An antibody Fv against a helical face of bacteriohemerythrin

The surface of bacteriohemerythrin covered by this Fv was mostly helical, with a run of acidic side chains lying beside a patch of nonpolar ones. Every structure and every effect on binding described here was computed by a predictive model, not measured.

Target sequence: MQQKYINWDEKFSVHVEIIDSQHKKLFESINTLLQLMEKEIIIEDLEEILDDMFDYFDYHFSSEEKLIKKHPEFEHHRQRHLEFINNVKEYNNKFLAKDPEIIAEKMFVFLSEWLQNHILREDRYSFDYLQKHNLLKDEA

Starting design: VH: EVQLVESGGGLVQPGGSLRLSCAASGFTFEFYPMHWVRQAPGKGLEWVAYINLYDGSISYADSVKGRFTISADTSKNTAYLQMNSLRAEDTAVYYCARGTLFVDYRILFRYWGQGTLVTVSS VL: DIQMTQSPSSLSASVGDRVTITCRASQSISNYLAWYQQKPGKAPKLLIYSASKLQSGVPSRFSGSGSGTDFTLTISSLQPEDFATYYCQQTSYLPATFGQGTKVEIK

Predicted structure:
Amino acid sequence: MQQKYINWDEKFSVHVEIIDSQHKKLFESINTLLQLMEKEIIIEDLEEILDDMFDYFDYHFSSEEKLIKKHPEFEHHRQRHLEFINNVKEYNNKFLAKDPEIIAEKMFVFLSEWLQNHILREDRYSFDYLQKHNLLKDEA
Amino acid sequence: EVQLVESGGGLVQPGGSLRLSCAASGFTFEFYPMHWVRQAPGKGLEWVAYINLYDGSISYADSVKGRFTISADTSKNTAYLQMNSLRAEDTAVYYCARGTLFVDYRILFRYWGQGTLVTVSS
Amino acid sequence: DIQMTQSPSSLSASVGDRVTITCRASQSISNYLAWYQQKPGKAPKLLIYSASKLQSGVPSRFSGSGSGTDFTLTISSLQPEDFATYYCQQTSYLPATFGQGTKVEIK
């Protein structure tokens, strides 16, 4: 297996503790896919991991969107979350009835790349703006 | 945190109609097929219908084909079962259930709603 | 359609007893079998999937075995909360089909 674990680094911080905590949890969850691929994959185990992770993405997007909705480009950022949902649907359709190893590998590559790029390009931009303009005071 | 809540059950005369709703929360509704499973009083479980939100595919048990219609509204995270031409043998508790992520592999129900009672009686 | 036949339809047992319920499929379903527990007025709860894999949060006293056409649910030491009706279900083909149920009652 040539995939590497994704590691948290300060460059991913958006300087909002609850969001950084959720991002770290997502890094950990995505890395669980790589751990699963170290042995023969049972499709039900893969499904359980993906179910838990997708349910956590839903929770995370809801949390994040509450905090960023005052950003002038909020709808652009929310559109990226909707594109994530559509990409997952497309991968599932494309890989129906495939080998669990193939599903796990493709999902790991997609999720690890999407999350890291989304944090660096969208989340940091949005939260830097909100902090500069003191727009995060209403979150608890 | 996955929750499914059925509503719309009640008493209806034979030949009547009823629409059931299954409100979903705590998960991305579009990722999972939704099923209806029913249980007549004192009897076992009978699968009724499913809708796959990935590709729009729909299937029905033979006992309800042509009379029941499953649908979903992703903007409301809600699945529906429209029941027409109701018969006494349709009397049951109707559960909605979240299907599996990989529908081609398994038809498995990890999450169920509480059920809603439909009584078809003169 | 695949028919699922459970045996027995009911049984009486005491707390601490070992309970065994069987399920037979009308054709081979490999290991594509689930077991559910249902208490009166409640929805079914998944216990076992893939014949022998324990669902998260289910006590280890529940176990499943079998493949092909013959399957078994075992409760190694029955607890007061285990008095319920148990259903098997083949998970391989539509329509999903369930056994008729096995009611486990207090002796």

Binder residues carry the label VH or VL, and unlabelled residues belong to the target. Numbering is sequential along each chain and follows no antibody scheme.

The first candidate carried VH T28->L in CDR-H1, and the call was that predicted binding went up. Threonine had rested against target I85 alone, whereas leucine also reached F54, D58 and F84, and nearby VH E30 gained a salt bridge to K89. The longer side chain probably covered the nonpolar patch more fully. This candidate became the running best.

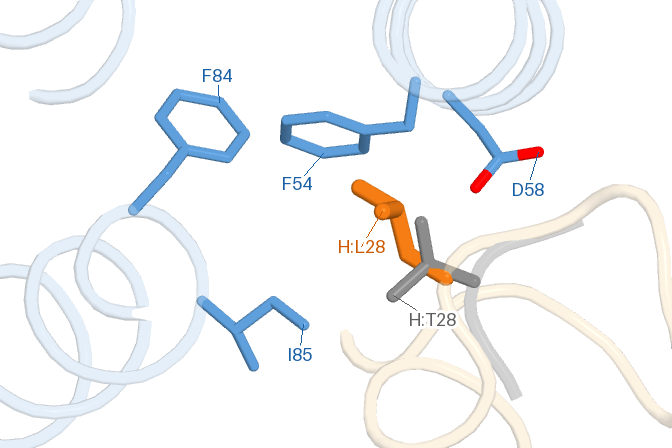
VH T28->L is shown with the old side chain in gray, the new one in orange, and target F54, D58, F84 and I85 in blue. The close-ups each come from a single predicted structure, whose polar contacts are dashed; the discussion ignores those that don't recur across predictions.

With VH V103->L in CDR-H3, modelled binding worsened sharply. Valine had nestled among I43, E47, L50 and I103 of the target, but leucine kept only I103. Both are hydrophobic, so the site seemed to select for valine's compact, beta-branched shape. Valine stayed.

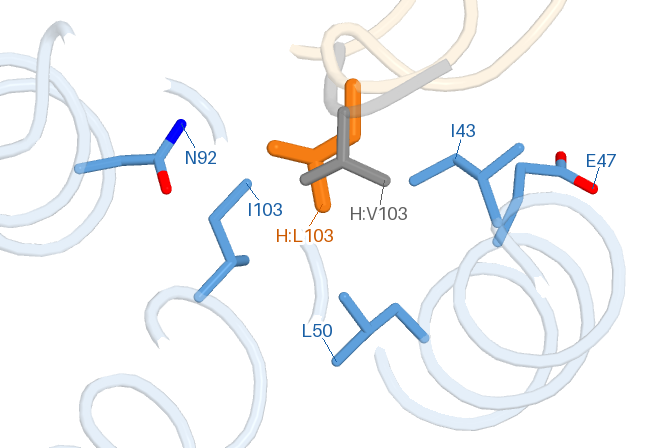
VH V103->L is shown among target I43, E47, L50, N92 and I103.

Predicted affinity for VH L53->K with VH T100->E declined steeply from the running best. The CDR-H2 leucine had only grazed K89, and the CDR-H3 threonine had leaned on E47. The variant could not be placed reliably on the target and was dropped. Each swap would have set a charge beside a like charge, making repulsion plausible at either site.

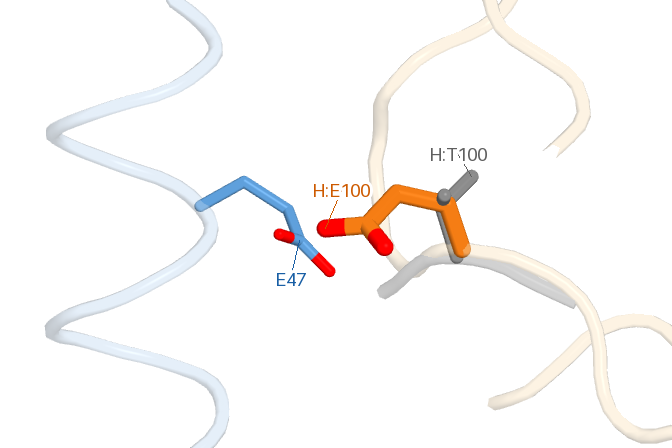
VH T100->E is laid onto the earlier pose beside target E47.

Between the running best and the VH Y54->D candidate, neither was clearly the better predicted binder. In CDR-H2, aspartate kept tyrosine's contact with K89 but lost its hydrogen bond to N92, and elsewhere VH R98 lost its salt bridge to D51. These links were apparently dispensable or offset by repacking around VH E30 and VH F102. Tyrosine was retained.

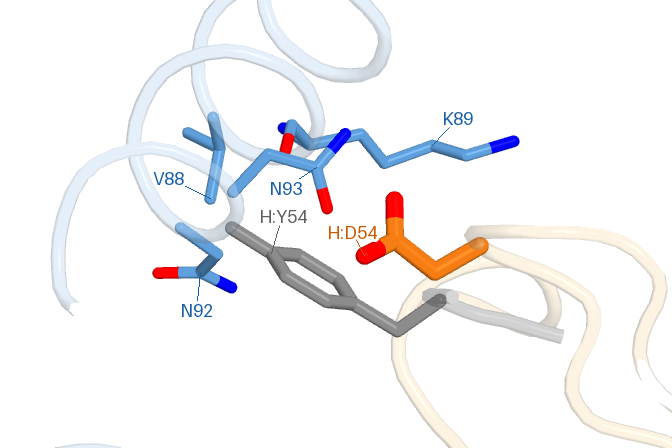
VH Y54->D appears beside target V88, K89, N92 and N93.

The swap VH Y105->F left the modelled Fv about as sticky toward the target as before. Neither ring made a lasting target contact from this CDR-H3 position, so the hydroxyl probably had little to contribute. The swap was not kept.

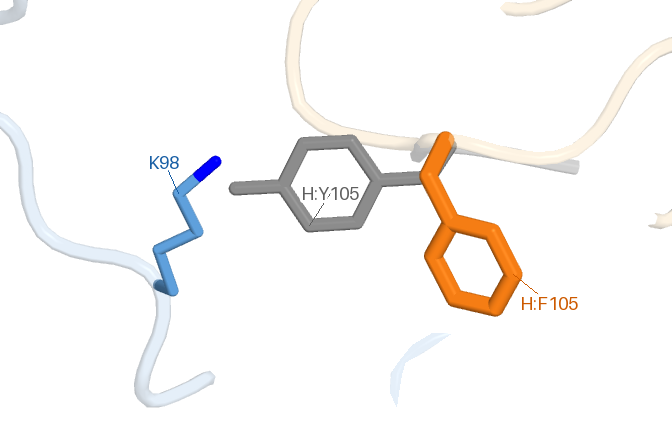
VH Y105->F is shown near target K98.

For VH F31->I in CDR-H1, the call was a rise in predicted binding. Phenylalanine had touched F54, I85 and V88, and isoleucine kept F54 and V88. Meanwhile VH F102 exchanged its contacts around F54 and V88 for packing on I43 and a backbone hydrogen bond to E47. The smaller side chain may have let the neighboring loop settle better. The swap joined VH L28 in the running best.

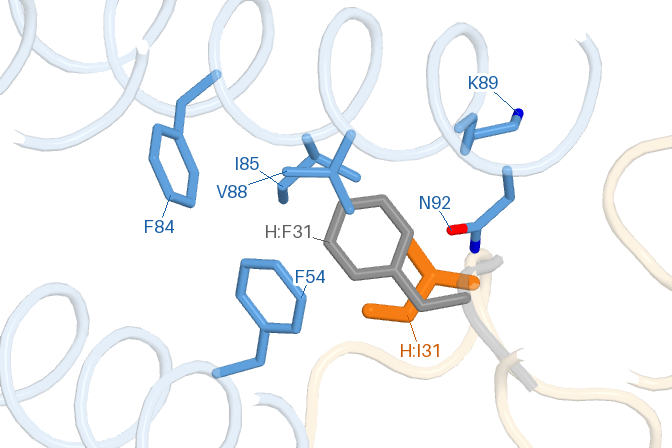
VH F31->I is shown with target F54, F84, I85, V88, K89 and N92.

When VH L28->V was combined with VH R98->P, computed binding worsened greatly. Leucine had covered F54, D58 and I85, while arginine, at the base of CDR-H3, had formed salt bridges with D51 and D55. No dependable bound structure emerged, and the pair was discarded. Shorter reach, lost charge or proline's backbone constraint could each have contributed.

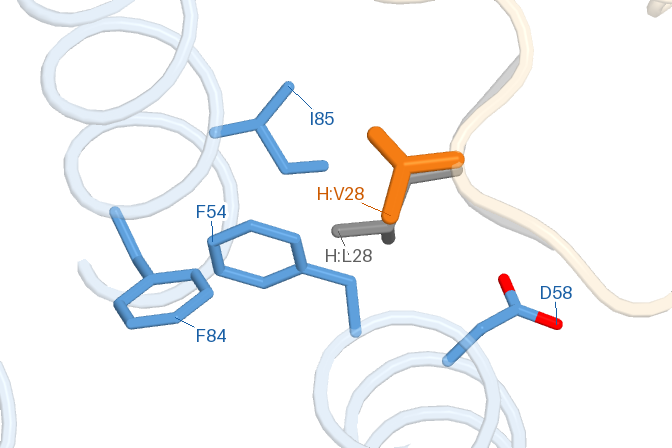
VH L28->V is laid onto the earlier pose beside target F54, D58, F84 and I85.

The expected affinity of VH L101->P fell far below that of the running best. This CDR-H3 leucine had packed against E47, L50, F54 and N92 and made a backbone hydrogen bond to E47. Proline merely brushed D51, N92 and L96, and VH F102 lost its own backbone bond to E47. Lacking an amide hydrogen and restricting the chain, proline probably undid the loop's hold on that glutamate. Leucine remained.

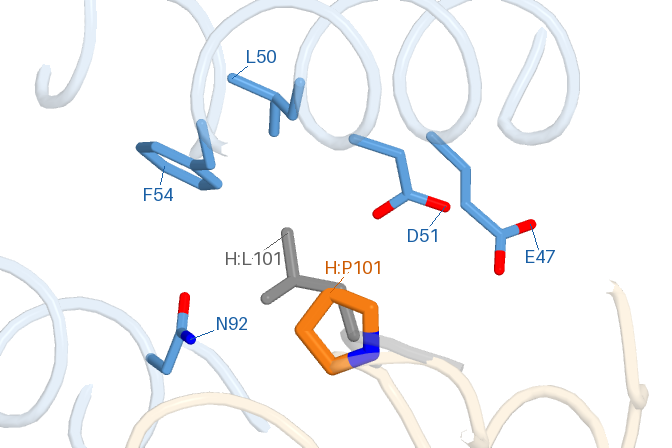
VH L101->P is shown with target E47, L50, D51, F54 and N92.

Of the running best and a candidate bearing VH L28->S and VH I31->V, the better predicted binder was by far the running best. The original pair had together covered F54, D58, I85 and V88, whereas the variant had no trustworthy placement. Shrinking both side chains and making one polar likely left too little hydrophobic surface, though their shares could not be separated.

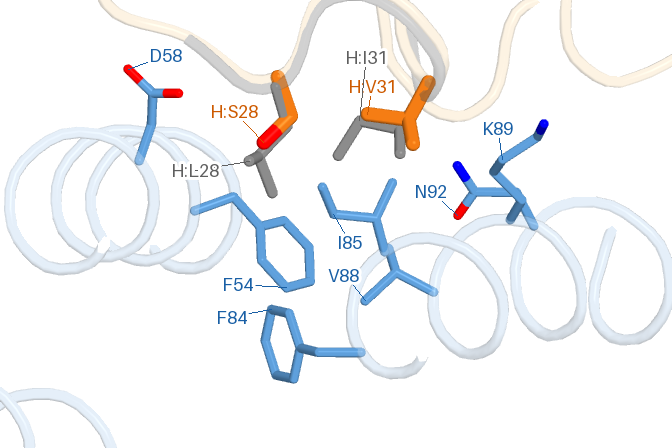
VH L28->S and VH I31->V are laid onto the earlier pose near target F54, D58, I85 and V88.

Tried again, now alongside VH I31, VH Y54->D made the Fv neither appreciably more nor less sticky in the model. Tyrosine had lain against K89, N92 and N93, and aspartate touched only K89. The ring again seemed to add little, and the running best stood.

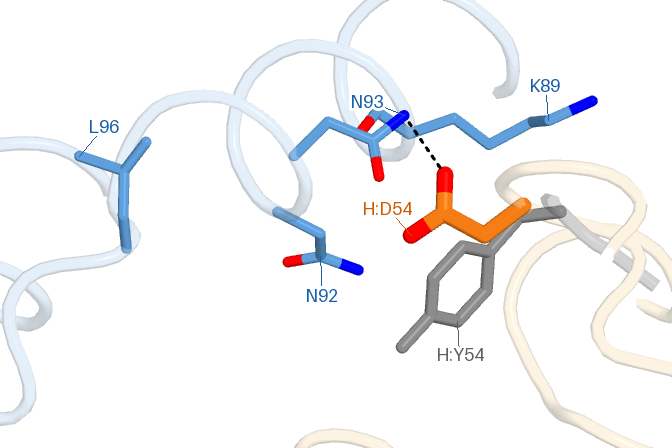
VH Y54->D appears beside target K89, N92, N93 and L96.

The call for VH I31->T with the framework swap VL Y49->K was that predicted binding went far down. Threonine kept V88 and gained a backbone hydrogen bond to N92 but let go of F54. Lysine preserved tyrosine's contact with E44 and added a salt bridge to E48, while VH L101 lost its hold on E47. The new polar links apparently could not repay these losses, and neither swap was kept.

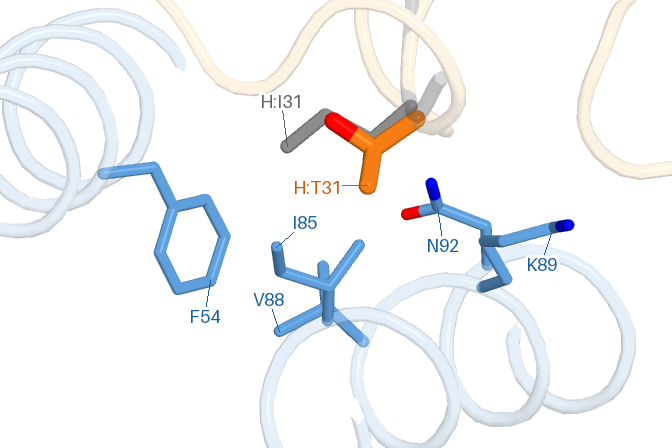
VH I31->T is shown with target F54, I85, V88, K89 and N92.

With VH T100->R and VL S56->R together, modelled binding improved. Where threonine had simply touched E47, the VH arginine formed salt bridges with E44 and E47. In CDR-L2, serine had scarcely reached E48, but the VL arginine paired with E48 and D52. Long cationic side chains plausibly suited this acidic stretch, although neither was tested alone. Both entered the running best.

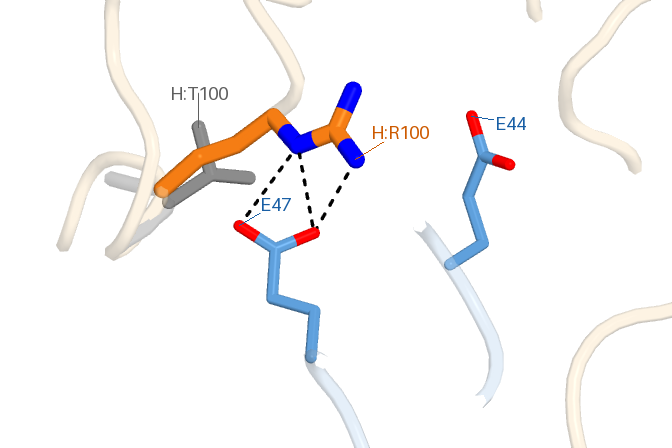
VH T100->R is shown beside target E44 and E47.

Computed affinity for VH Y54->S with VH R98->H showed a large decline from the running best. Serine gave up K89 but still engaged N92 and N93. Histidine lost arginine's salt bridge to D55, and the links from VH R100 to E44 and from the VH L101 backbone to E47 also vanished. Since VH position 54 had tolerated aspartate, the shorter, mostly neutral histidine was the likelier cause, though this was not isolated. Both swaps were set aside.

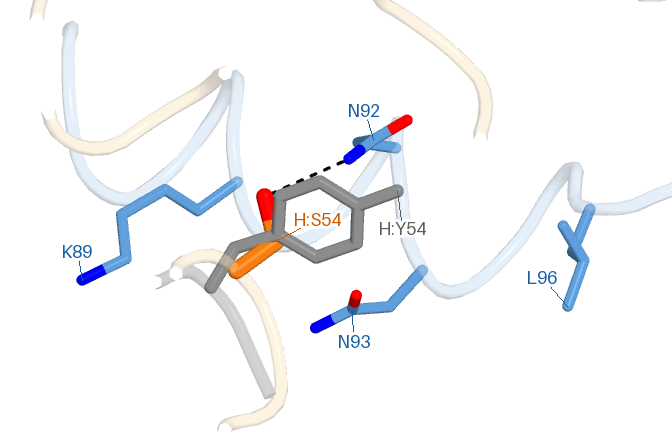
VH Y54->S appears beside target K89, N92, N93 and L96.

Between the running best and VH G26->P, the prediction strongly favored the running best. This CDR-H1 glycine had only skimmed D55 and D58, and proline still skimmed D58, so the contacts did not explain the loss. The loop may have needed a backbone shape that proline cannot adopt.

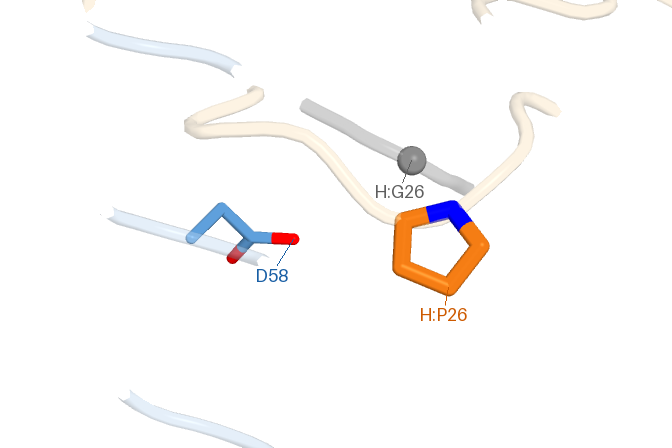
VH G26->P is shown near target D58.

Pairing VH Y32->W with VH R100->Q rendered the modelled Fv much less sticky. In CDR-H1, tyrosine had hydrogen-bonded to D51, whereas tryptophan found no stable partner. Glutamine bonded to D51 in place of arginine's salt bridges to E44 and E47. The Fv shifted, and VH L28 came away from F54 and D58. Added bulk, lost charge or both may have moved it, and the pair was not carried forward.

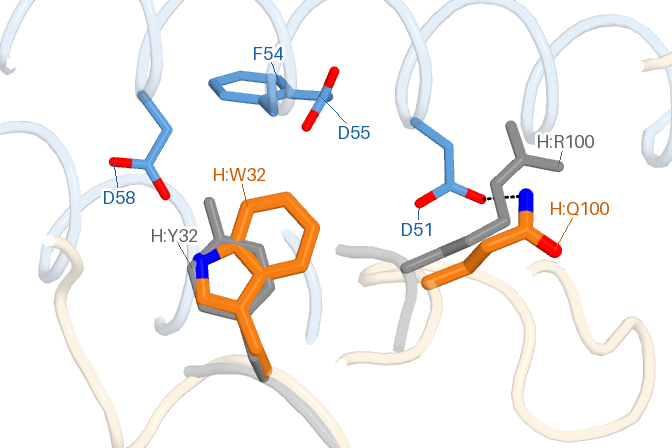
VH R100->Q and VH Y32->W are shown with target D51, F54, D55 and D58, with the old binder laid onto the new pose.

The best design overall combined VH T28->L, VH F31->I, VH T100->R and VL S56->R. It was predicted to bind far better than the starting Fv, through a confidently modelled interface.

Final design: VH: EVQLVESGGGLVQPGGSLRLSCAASGFLFEIYPMHWVRQAPGKGLEWVAYINLYDGSISYADSVKGRFTISADTSKNTAYLQMNSLRAEDTAVYYCARGRLFVDYRILFRYWGQGTLVTVSS VL: DIQMTQSPSSLSASVGDRVTITCRASQSISNYLAWYQQKPGKAPKLLIYSASKLQRGVPSRFSGSGSGTDFTLTISSLQPEDFATYYCQQTSYLPATFGQGTKVEIK

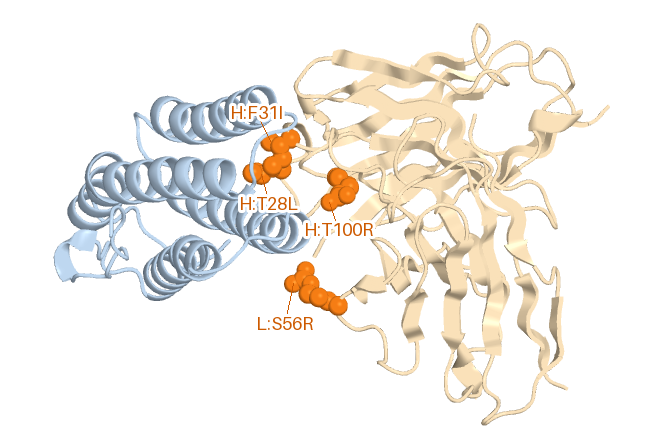
The whole final complex shows the target in pale blue, the binder in pale orange and the changed side chains as orange spheres.

Over the target's nonpolar patch of F54, I85 and V88, the predictions favored sizeable aliphatic side chains, namely VH L28 and VH I31. Around I43, L50 and I103 they favored hydrophobic VH L101 and VH F102, both with backbone hydrogen bonds to E47, beside a compact VH V103. Along the acidic stretch from E44 to D55 they favored positive charge, supplied by VH R98, VH R100, VH R106 and VL R56, with VH Y32 hydrogen-bonding to D51. The evidence for those charges came from contacts and paired swaps.

VH Y54 tolerated aspartate and VH Y105 tolerated phenylalanine, without predicted gain. The predictions argued against proline at VH 26 or VH 101 and leucine at VH 103. They also disfavored combinations that trimmed the CDR-H1 hydrophobes, removed an arginine facing the acids, or brought like charges together.